Redesigning a nanobody against the carbon storage regulator from Thalassoglobus

Target sequence: MEEAHISEPPFVFSMLILTRVVGQSMLIEDVHLRLEYADDRSIIFSLEKLSGGRETKVRIQRHQIVDVCYNVKLQLISVEGQSAKLGLEHPPSVSIQRFEDESPQN

Starting nanobody, numbered sequentially rather than by an antibody scheme: QVQLVESGGALVQPGGSLRLSCAASGFTSRNFIVRWYRQAPGKEREWVAGMILIRGRTSYEDSVKGRFTISRDDARNTVYLQMNSLKPEDTAVYYCNVLASRRYWGQGTQVTVSS

All structures and binding effects here are computed predictions, not laboratory measurements.

Round 1. What do F27L and R35T do in the binder's CDR1, where Phe27 grazes target Glu102 and Arg35 forms a salt bridge with target Glu48?

Result: The pair is predicted to impair binding, and no reliable pose emerges. Threonine is uncharged and probably too short to reach Glu48, but either replacement could be responsible.

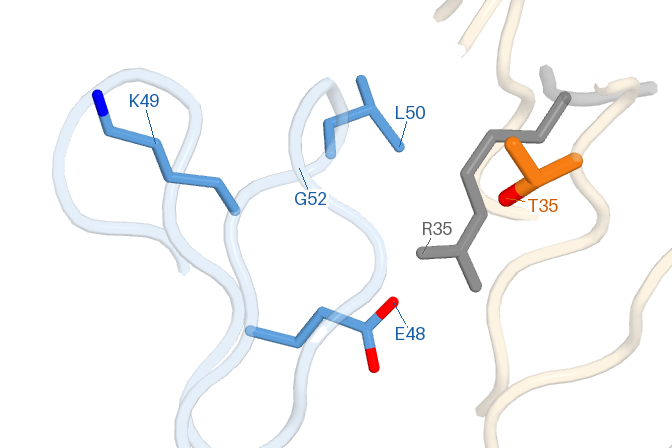
R35T near target Glu48 and Leu50, with the old side chain gray, the new one orange and target residues blue. Here and below, any dashes link polar atoms that lie close in one sampled model; only those that persist from model to model count as bonds in the text.

Round 2. Binder Asn31 hydrogen-bonds to target Gln97, and binder Leu99 rests against target His32. How do N31P and L99I fare?

Result: The variant scores below the starting design, with an uncertain pose. Proline cannot donate a hydrogen bond and isoleucine branches nearer the backbone, so either might disturb the fit.

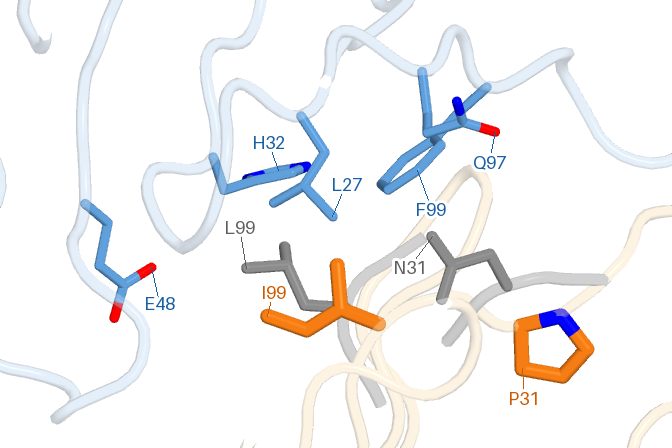
N31P and L99I with target Gln97, His32 and Phe99.

Round 3. Does M51L matter in CDR2, where binder Met51 only brushes target Leu50?

Result: Predicted binding is essentially unchanged, and the replacement is not kept. The leucine makes the same faint contact, suggesting that either hydrophobic side chain will do.

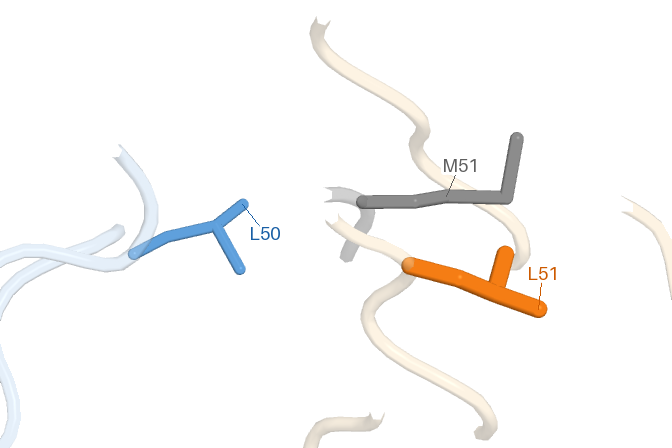
M51L beside target Leu50.

Round 4. Binder Arg30 has no lasting target contact, while Arg103 in CDR3 forms salt bridges with target Glu48 and Glu55. What follows from R30F and R103L?

Result: The variant is predicted to bind more weakly and cannot be placed with confidence. Removing a positive charge beside two glutamates is a plausible cause, though R30F may contribute.

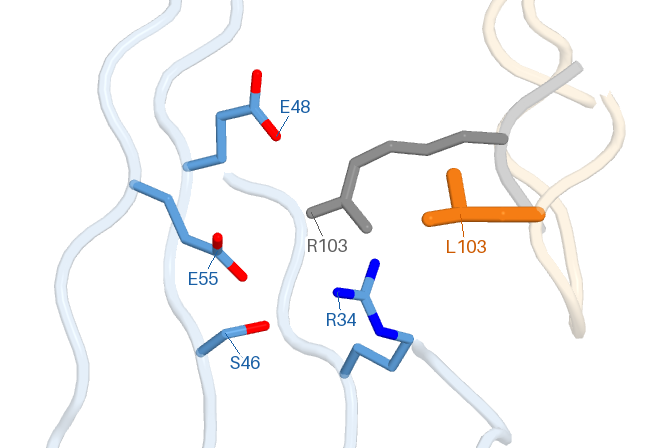
R103L near target Glu48 and Glu55.

Round 5. What about T28N and R35Y, given that binder Thr28 skims target Ser103 and binder Arg35 pairs with target Glu48?

Result: Together they are predicted to improve binding, and both enter the working design. Asn28 hydrogen-bonds to the backbone of target Ser103. Tyr35 hydrogen-bonds to target Glu48 and the Lys49 backbone, while packing against Glu48 and Leu50. A hydroxyl on an aromatic ring may suit this partly charged, partly oily patch, although the two replacements share the credit.

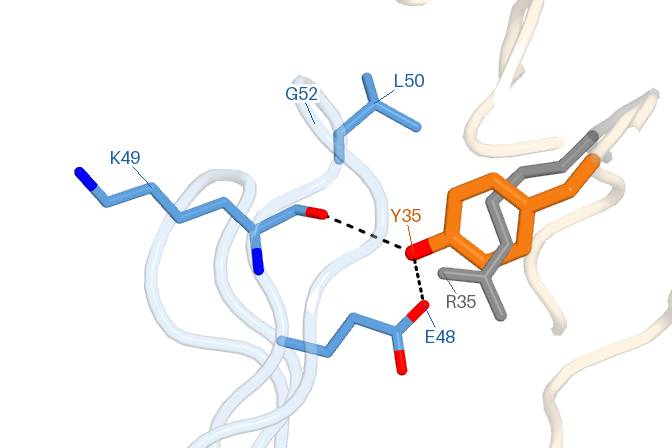
R35Y among target Glu48, Lys49 and Leu50.

Round 6. Binder Arg57 makes salt bridges with target Glu29 and Asp30, and binder Arg102 lightly touches target Arg34. What happens with R57L and R102Y?

Result: This variant scores above the working design and takes its place. Leu57 just reaches target Asp30 and Leu50, and Tyr102 finds no stable partner. Elsewhere, binder Ile54 meets target Phe99 and binder Arg55 bonds to the target Glu29 backbone. These gains, or reduced repulsion near Arg34, may outweigh the lost salt bridges.

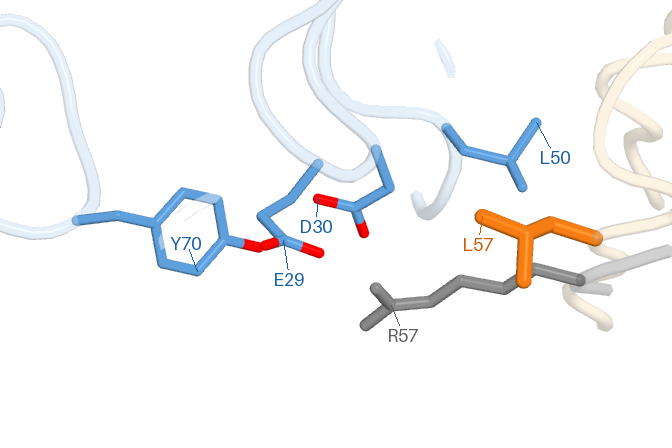
R57L near target Glu29, Asp30 and Leu50.

Round 7. How does I52A fare, when binder Ile52 nestles against target Leu27, Asp30, Leu50 and Phe99?

Result: It scores about level with the working design, so Ile52 stays. Alanine retains only the Asp30 contact, but binder Ile33 now reaches target Leu27 and binder Phe27 meets target Glu102, which may compensate.

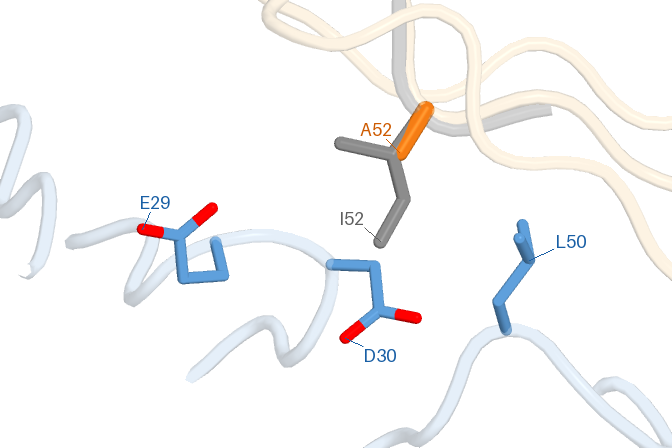
I52A near target Asp30 and Leu50, with the old binder laid onto the new pose.

Round 8. Binder Phe32 and Gly50 make only glancing contact with target Phe99 and Leu50, respectively. What do F32I and G50S bring?

Result: Binding is predicted to weaken. Ile32 remains peripheral, while Ser50 packs against target Leu50 and hydrogen-bonds to its backbone. However, binder Ile54 loses target Phe99 and binder Ser101 loses target Asp101, so a local gain may cost contacts farther away.

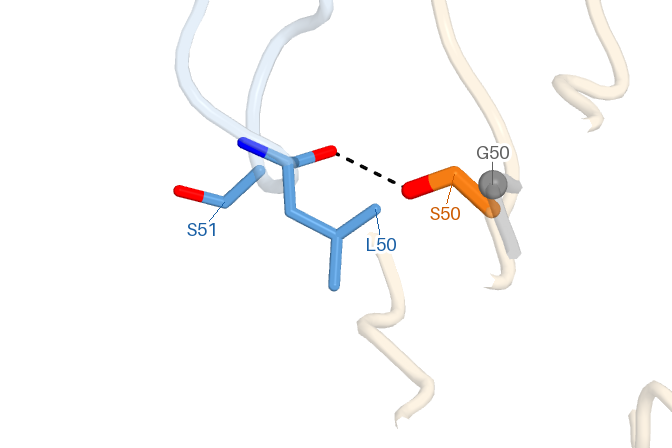
G50S beside target Leu50 and Ser51.

Round 9. What does L57H do where binder Leu57 grazes target Asp30 and Leu50?

Result: The replacement is predicted to impair binding. Histidine only brushes Leu50, and binder Asn31, Ile54 and Ser101 lose contacts along target residues 99 to 101. The polar ring may sit less comfortably here than leucine.

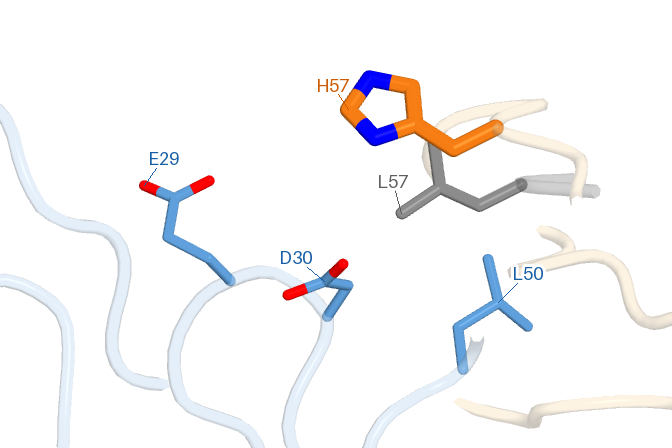
L57H near target Asp30 and Leu50.

Round 10. Binder Asn31 now lies against target Phe99 and Glu100, bonding to the latter's backbone, and binder Leu57 skims target Asp30 and Leu50. How do N31E and L57M compare?

Result: They score below the working design. Met57 packs more fully against both neighbors, but Glu31 trades the asparagine's contacts for one with target Asp101. A negative charge probably suits this acidic stretch poorly, though the two effects are not separated.

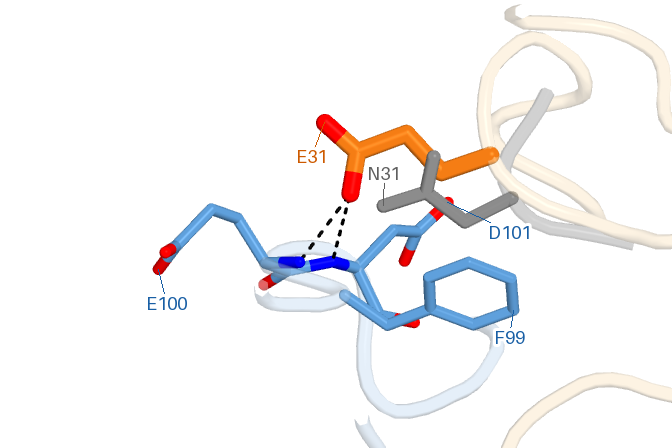
N31E with target Phe99, Glu100 and Asp101.

Round 11. What does F32I do alone, at the binder position that lightly touches target Phe99?

Result: The variant is predicted to bind more tightly and becomes the working design. Ile32 grazes target Phe99 and Asp101, too little to explain the gain. The comparison does point to G50S as the liability in round 8.

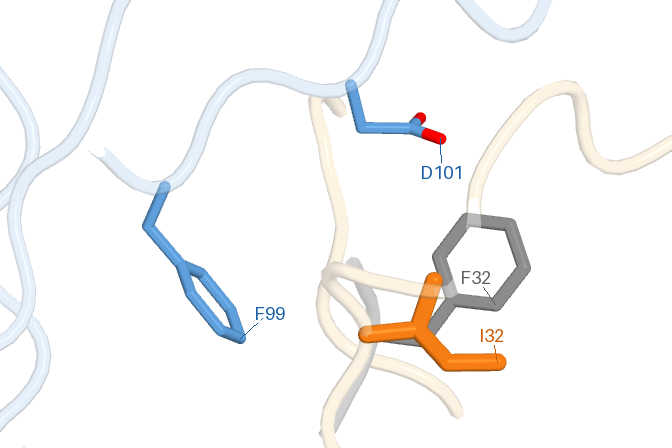
F32I near target Phe99 and Asp101.

Round 12. Binder Phe27 brushes target Ser103, and binder Ser29 hydrogen-bonds to target Asp101 and the Glu100 backbone. What comes of F27M and S29G?

Result: The pair is predicted to impair binding. Met27 has no lasting contact, Gly29 merely skims target Glu102, and binder Asn28 loses its hold on Glu102. Removing the serine hydroxyl may loosen this loop's grip, though F27M could share the blame.

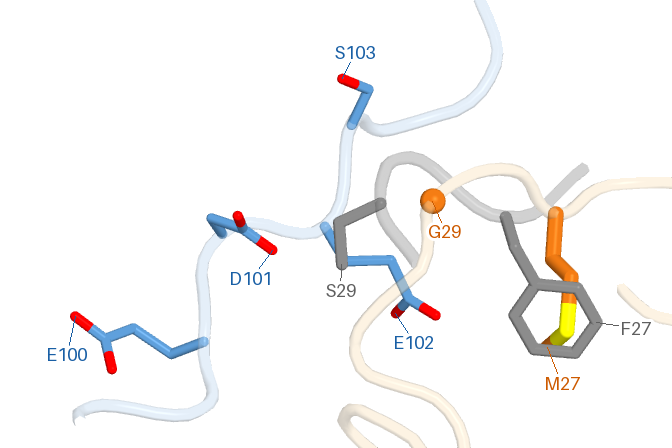
S29G and F27M along target residues Glu100 to Ser103.

Round 13. What is the effect of Y104F, where binder Tyr104 hydrogen-bonds to the backbone of target Pro104 and leans on target Asn106?

Result: Weaker binding is predicted. Phenylalanine makes no consistent contact, and binder Val2 also lets go of Pro104 and Asn106. Since only a hydroxyl is removed, that group likely helps secure the target's C-terminal tail.

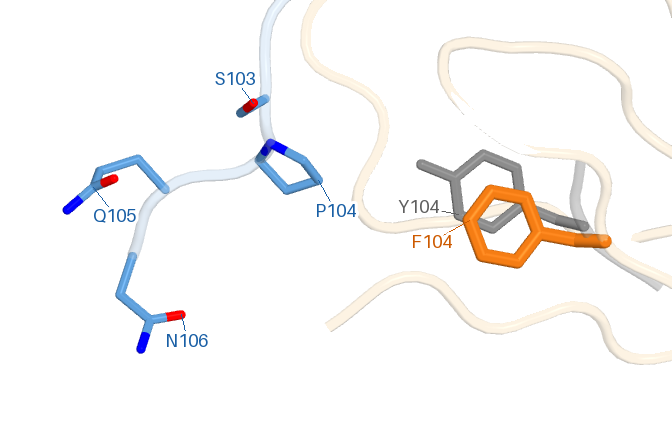
Y104F beside target Pro104, Gln105 and Asn106.

Round 14. How does G50D fare, with binder Gly50 just touching target Leu50?

Result: It scores far below the working design and yields no trustworthy pose. Together with the serine result, this suggests little room for a side chain, and burying a charge beside leucine would add a further cost.

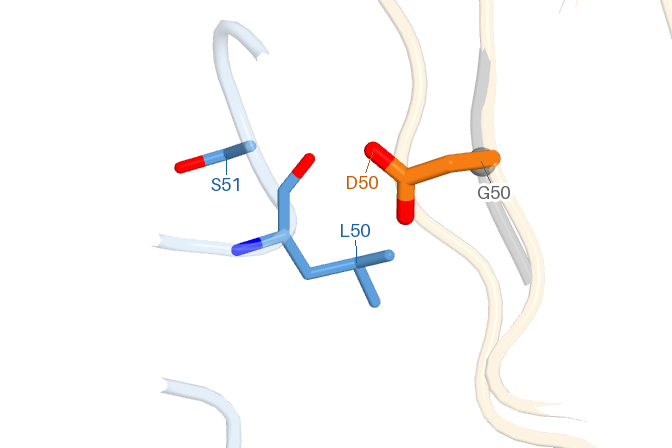
G50D near target Leu50 and Ser51, with the variant laid onto the earlier design's pose.

Round 15. Binder Tyr35 hydrogen-bonds to target Glu48 and packs against Glu48, Leu50 and Gly53. What does Y35S change?

Result: It is predicted to impair binding severely. Serine holds none of these contacts, and binder Val2, Asn28 and Ser29 lose hydrogen bonds to the target's tail. As with threonine earlier, a hydroxyl on a short side chain seems unable to span the gap that arginine and tyrosine cross.

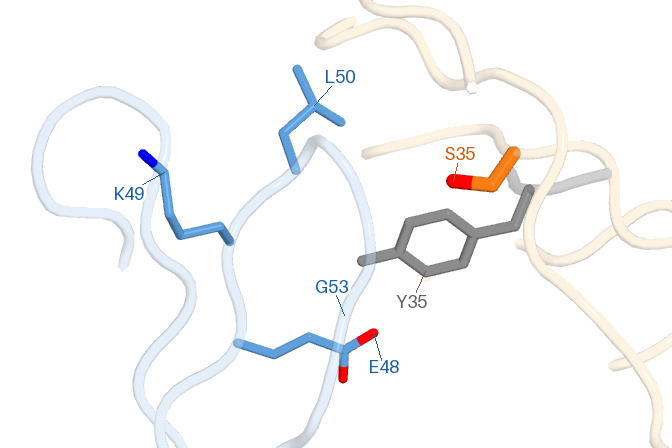
Y35S with target Glu48, Leu50 and Gly53.

Round 16. What happens with T58P, where binder Thr58 makes faint contact with target Leu50?

Result: The variant is predicted to bind more weakly. Proline keeps that contact, and binder Arg55 gains a hydrogen bond to target Gln97, so the contacts do not explain the decline. Proline may strain the binder's backbone.

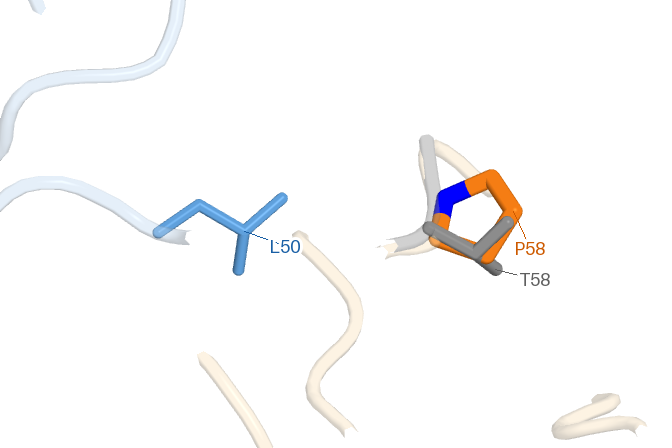
T58P near target Leu50.

Round 17. Does L53I matter, given that binder Leu53 has no regular contact with the target?

Result: It is predicted to improve binding and joins the working design. Ile53 has no steady partner either, so any benefit is presumably indirect, perhaps through the shape of CDR2.

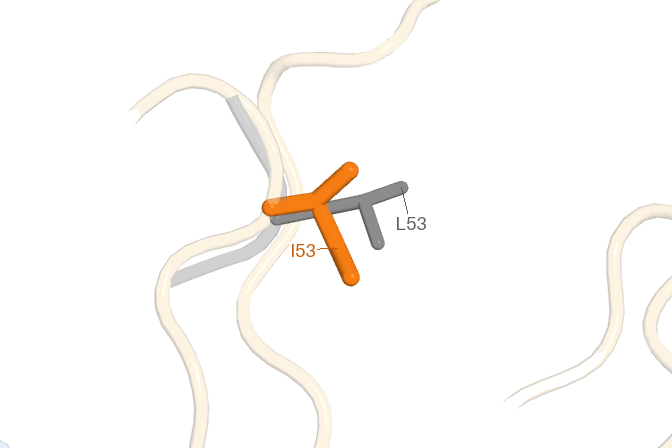
L53I, with no target residue close enough to be drawn.

Round 18. Binder Asn28 packs against target Glu102 and Ser103 and hydrogen-bonds to both. What does the reversal N28T do?

Result: It scores below the working design. Threonine only grazes target Asp101 and Glu102, while binder Ser29 and Tyr104 each lose a hydrogen bond. This supports a contribution from Asn28 itself, probably because its amide can reach the target backbone.

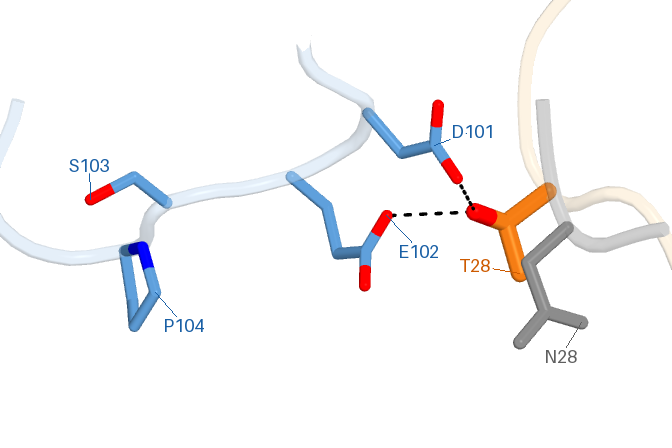
N28T beside target Asp101, Glu102 and Ser103.

Round 19. How does S59P fare, where binder Ser59 sits against target Leu50 and Ser51?

Result: Binding is predicted to be much weaker, and the pose is unresolved. Proline restricts the backbone and removes its amide hydrogen, which may distort the strand facing this target loop.

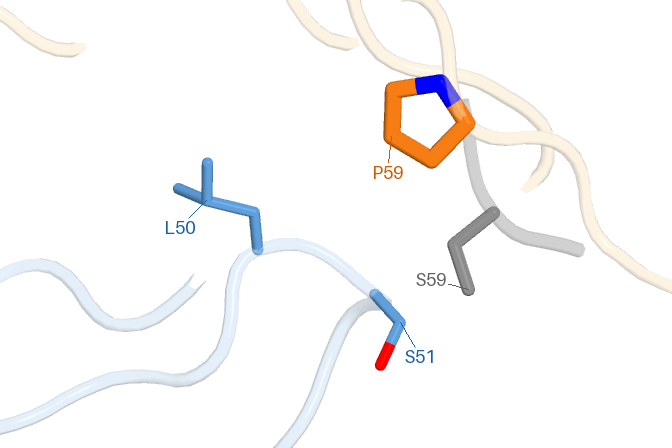
S59P near target Leu50 and Ser51.

The best design is the one from round 17, carrying T28N, F32I, R35Y, L53I, R57L and R102Y. It scores far above the start and has a confidently predicted interface.

Its sequence: QVQLVESGGALVQPGGSLRLSCAASGFNSRNIIVYWYRQAPGKEREWVAGMIIIRGLTSYEDSVKGRFTISRDDARNTVYLQMNSLKPEDTAVYYCNVLASYRYWGQGTQVTVSS

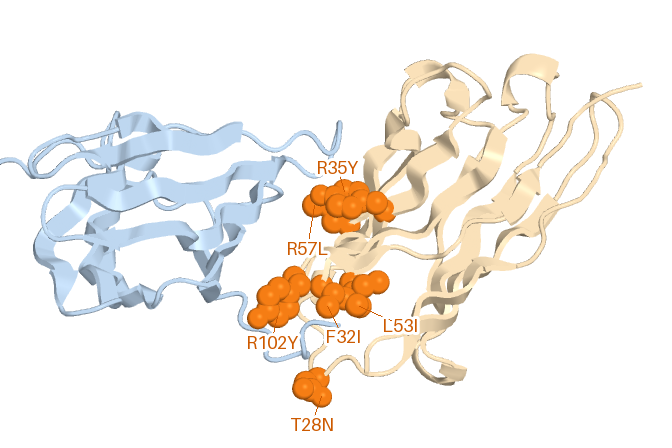
The whole final complex, with the target pale blue, the binder pale orange and side chains that differ from the start as orange spheres.

What does this target want from a binder? Around target Glu48 and the Leu50 to Gly53 loop, the predictions favor a long side chain that can both bond and pack, as binder Tyr35 does. Binder Arg103 supplies a salt bridge to Glu48, and Trp47 and Ser59 lie against the loop. Binder Ile33, Ile52 and Ile54 provide hydrophobic cover for target Phe99, although position 52 tolerates alanine.

Along the target's acidic tail, from Glu100 to Asn106, the predictions favor neutral hydrogen-bonding side chains: binder Asn28, Ser29, Asn31, Ser101 and Tyr104. Single replacements support Asn28 and Tyr104 most directly. Isoleucine is preferred at binder positions 32 and 53 despite little contact, and leucine over histidine at 57.

The predictions argue against short side chains at binder position 35, serine or aspartate in place of Gly50, proline at 58 or 59, and removing the Tyr104 hydroxyl. Less certainly, because these came in pairs, they also disfavor an acidic residue at 31 and losing the charge at 103.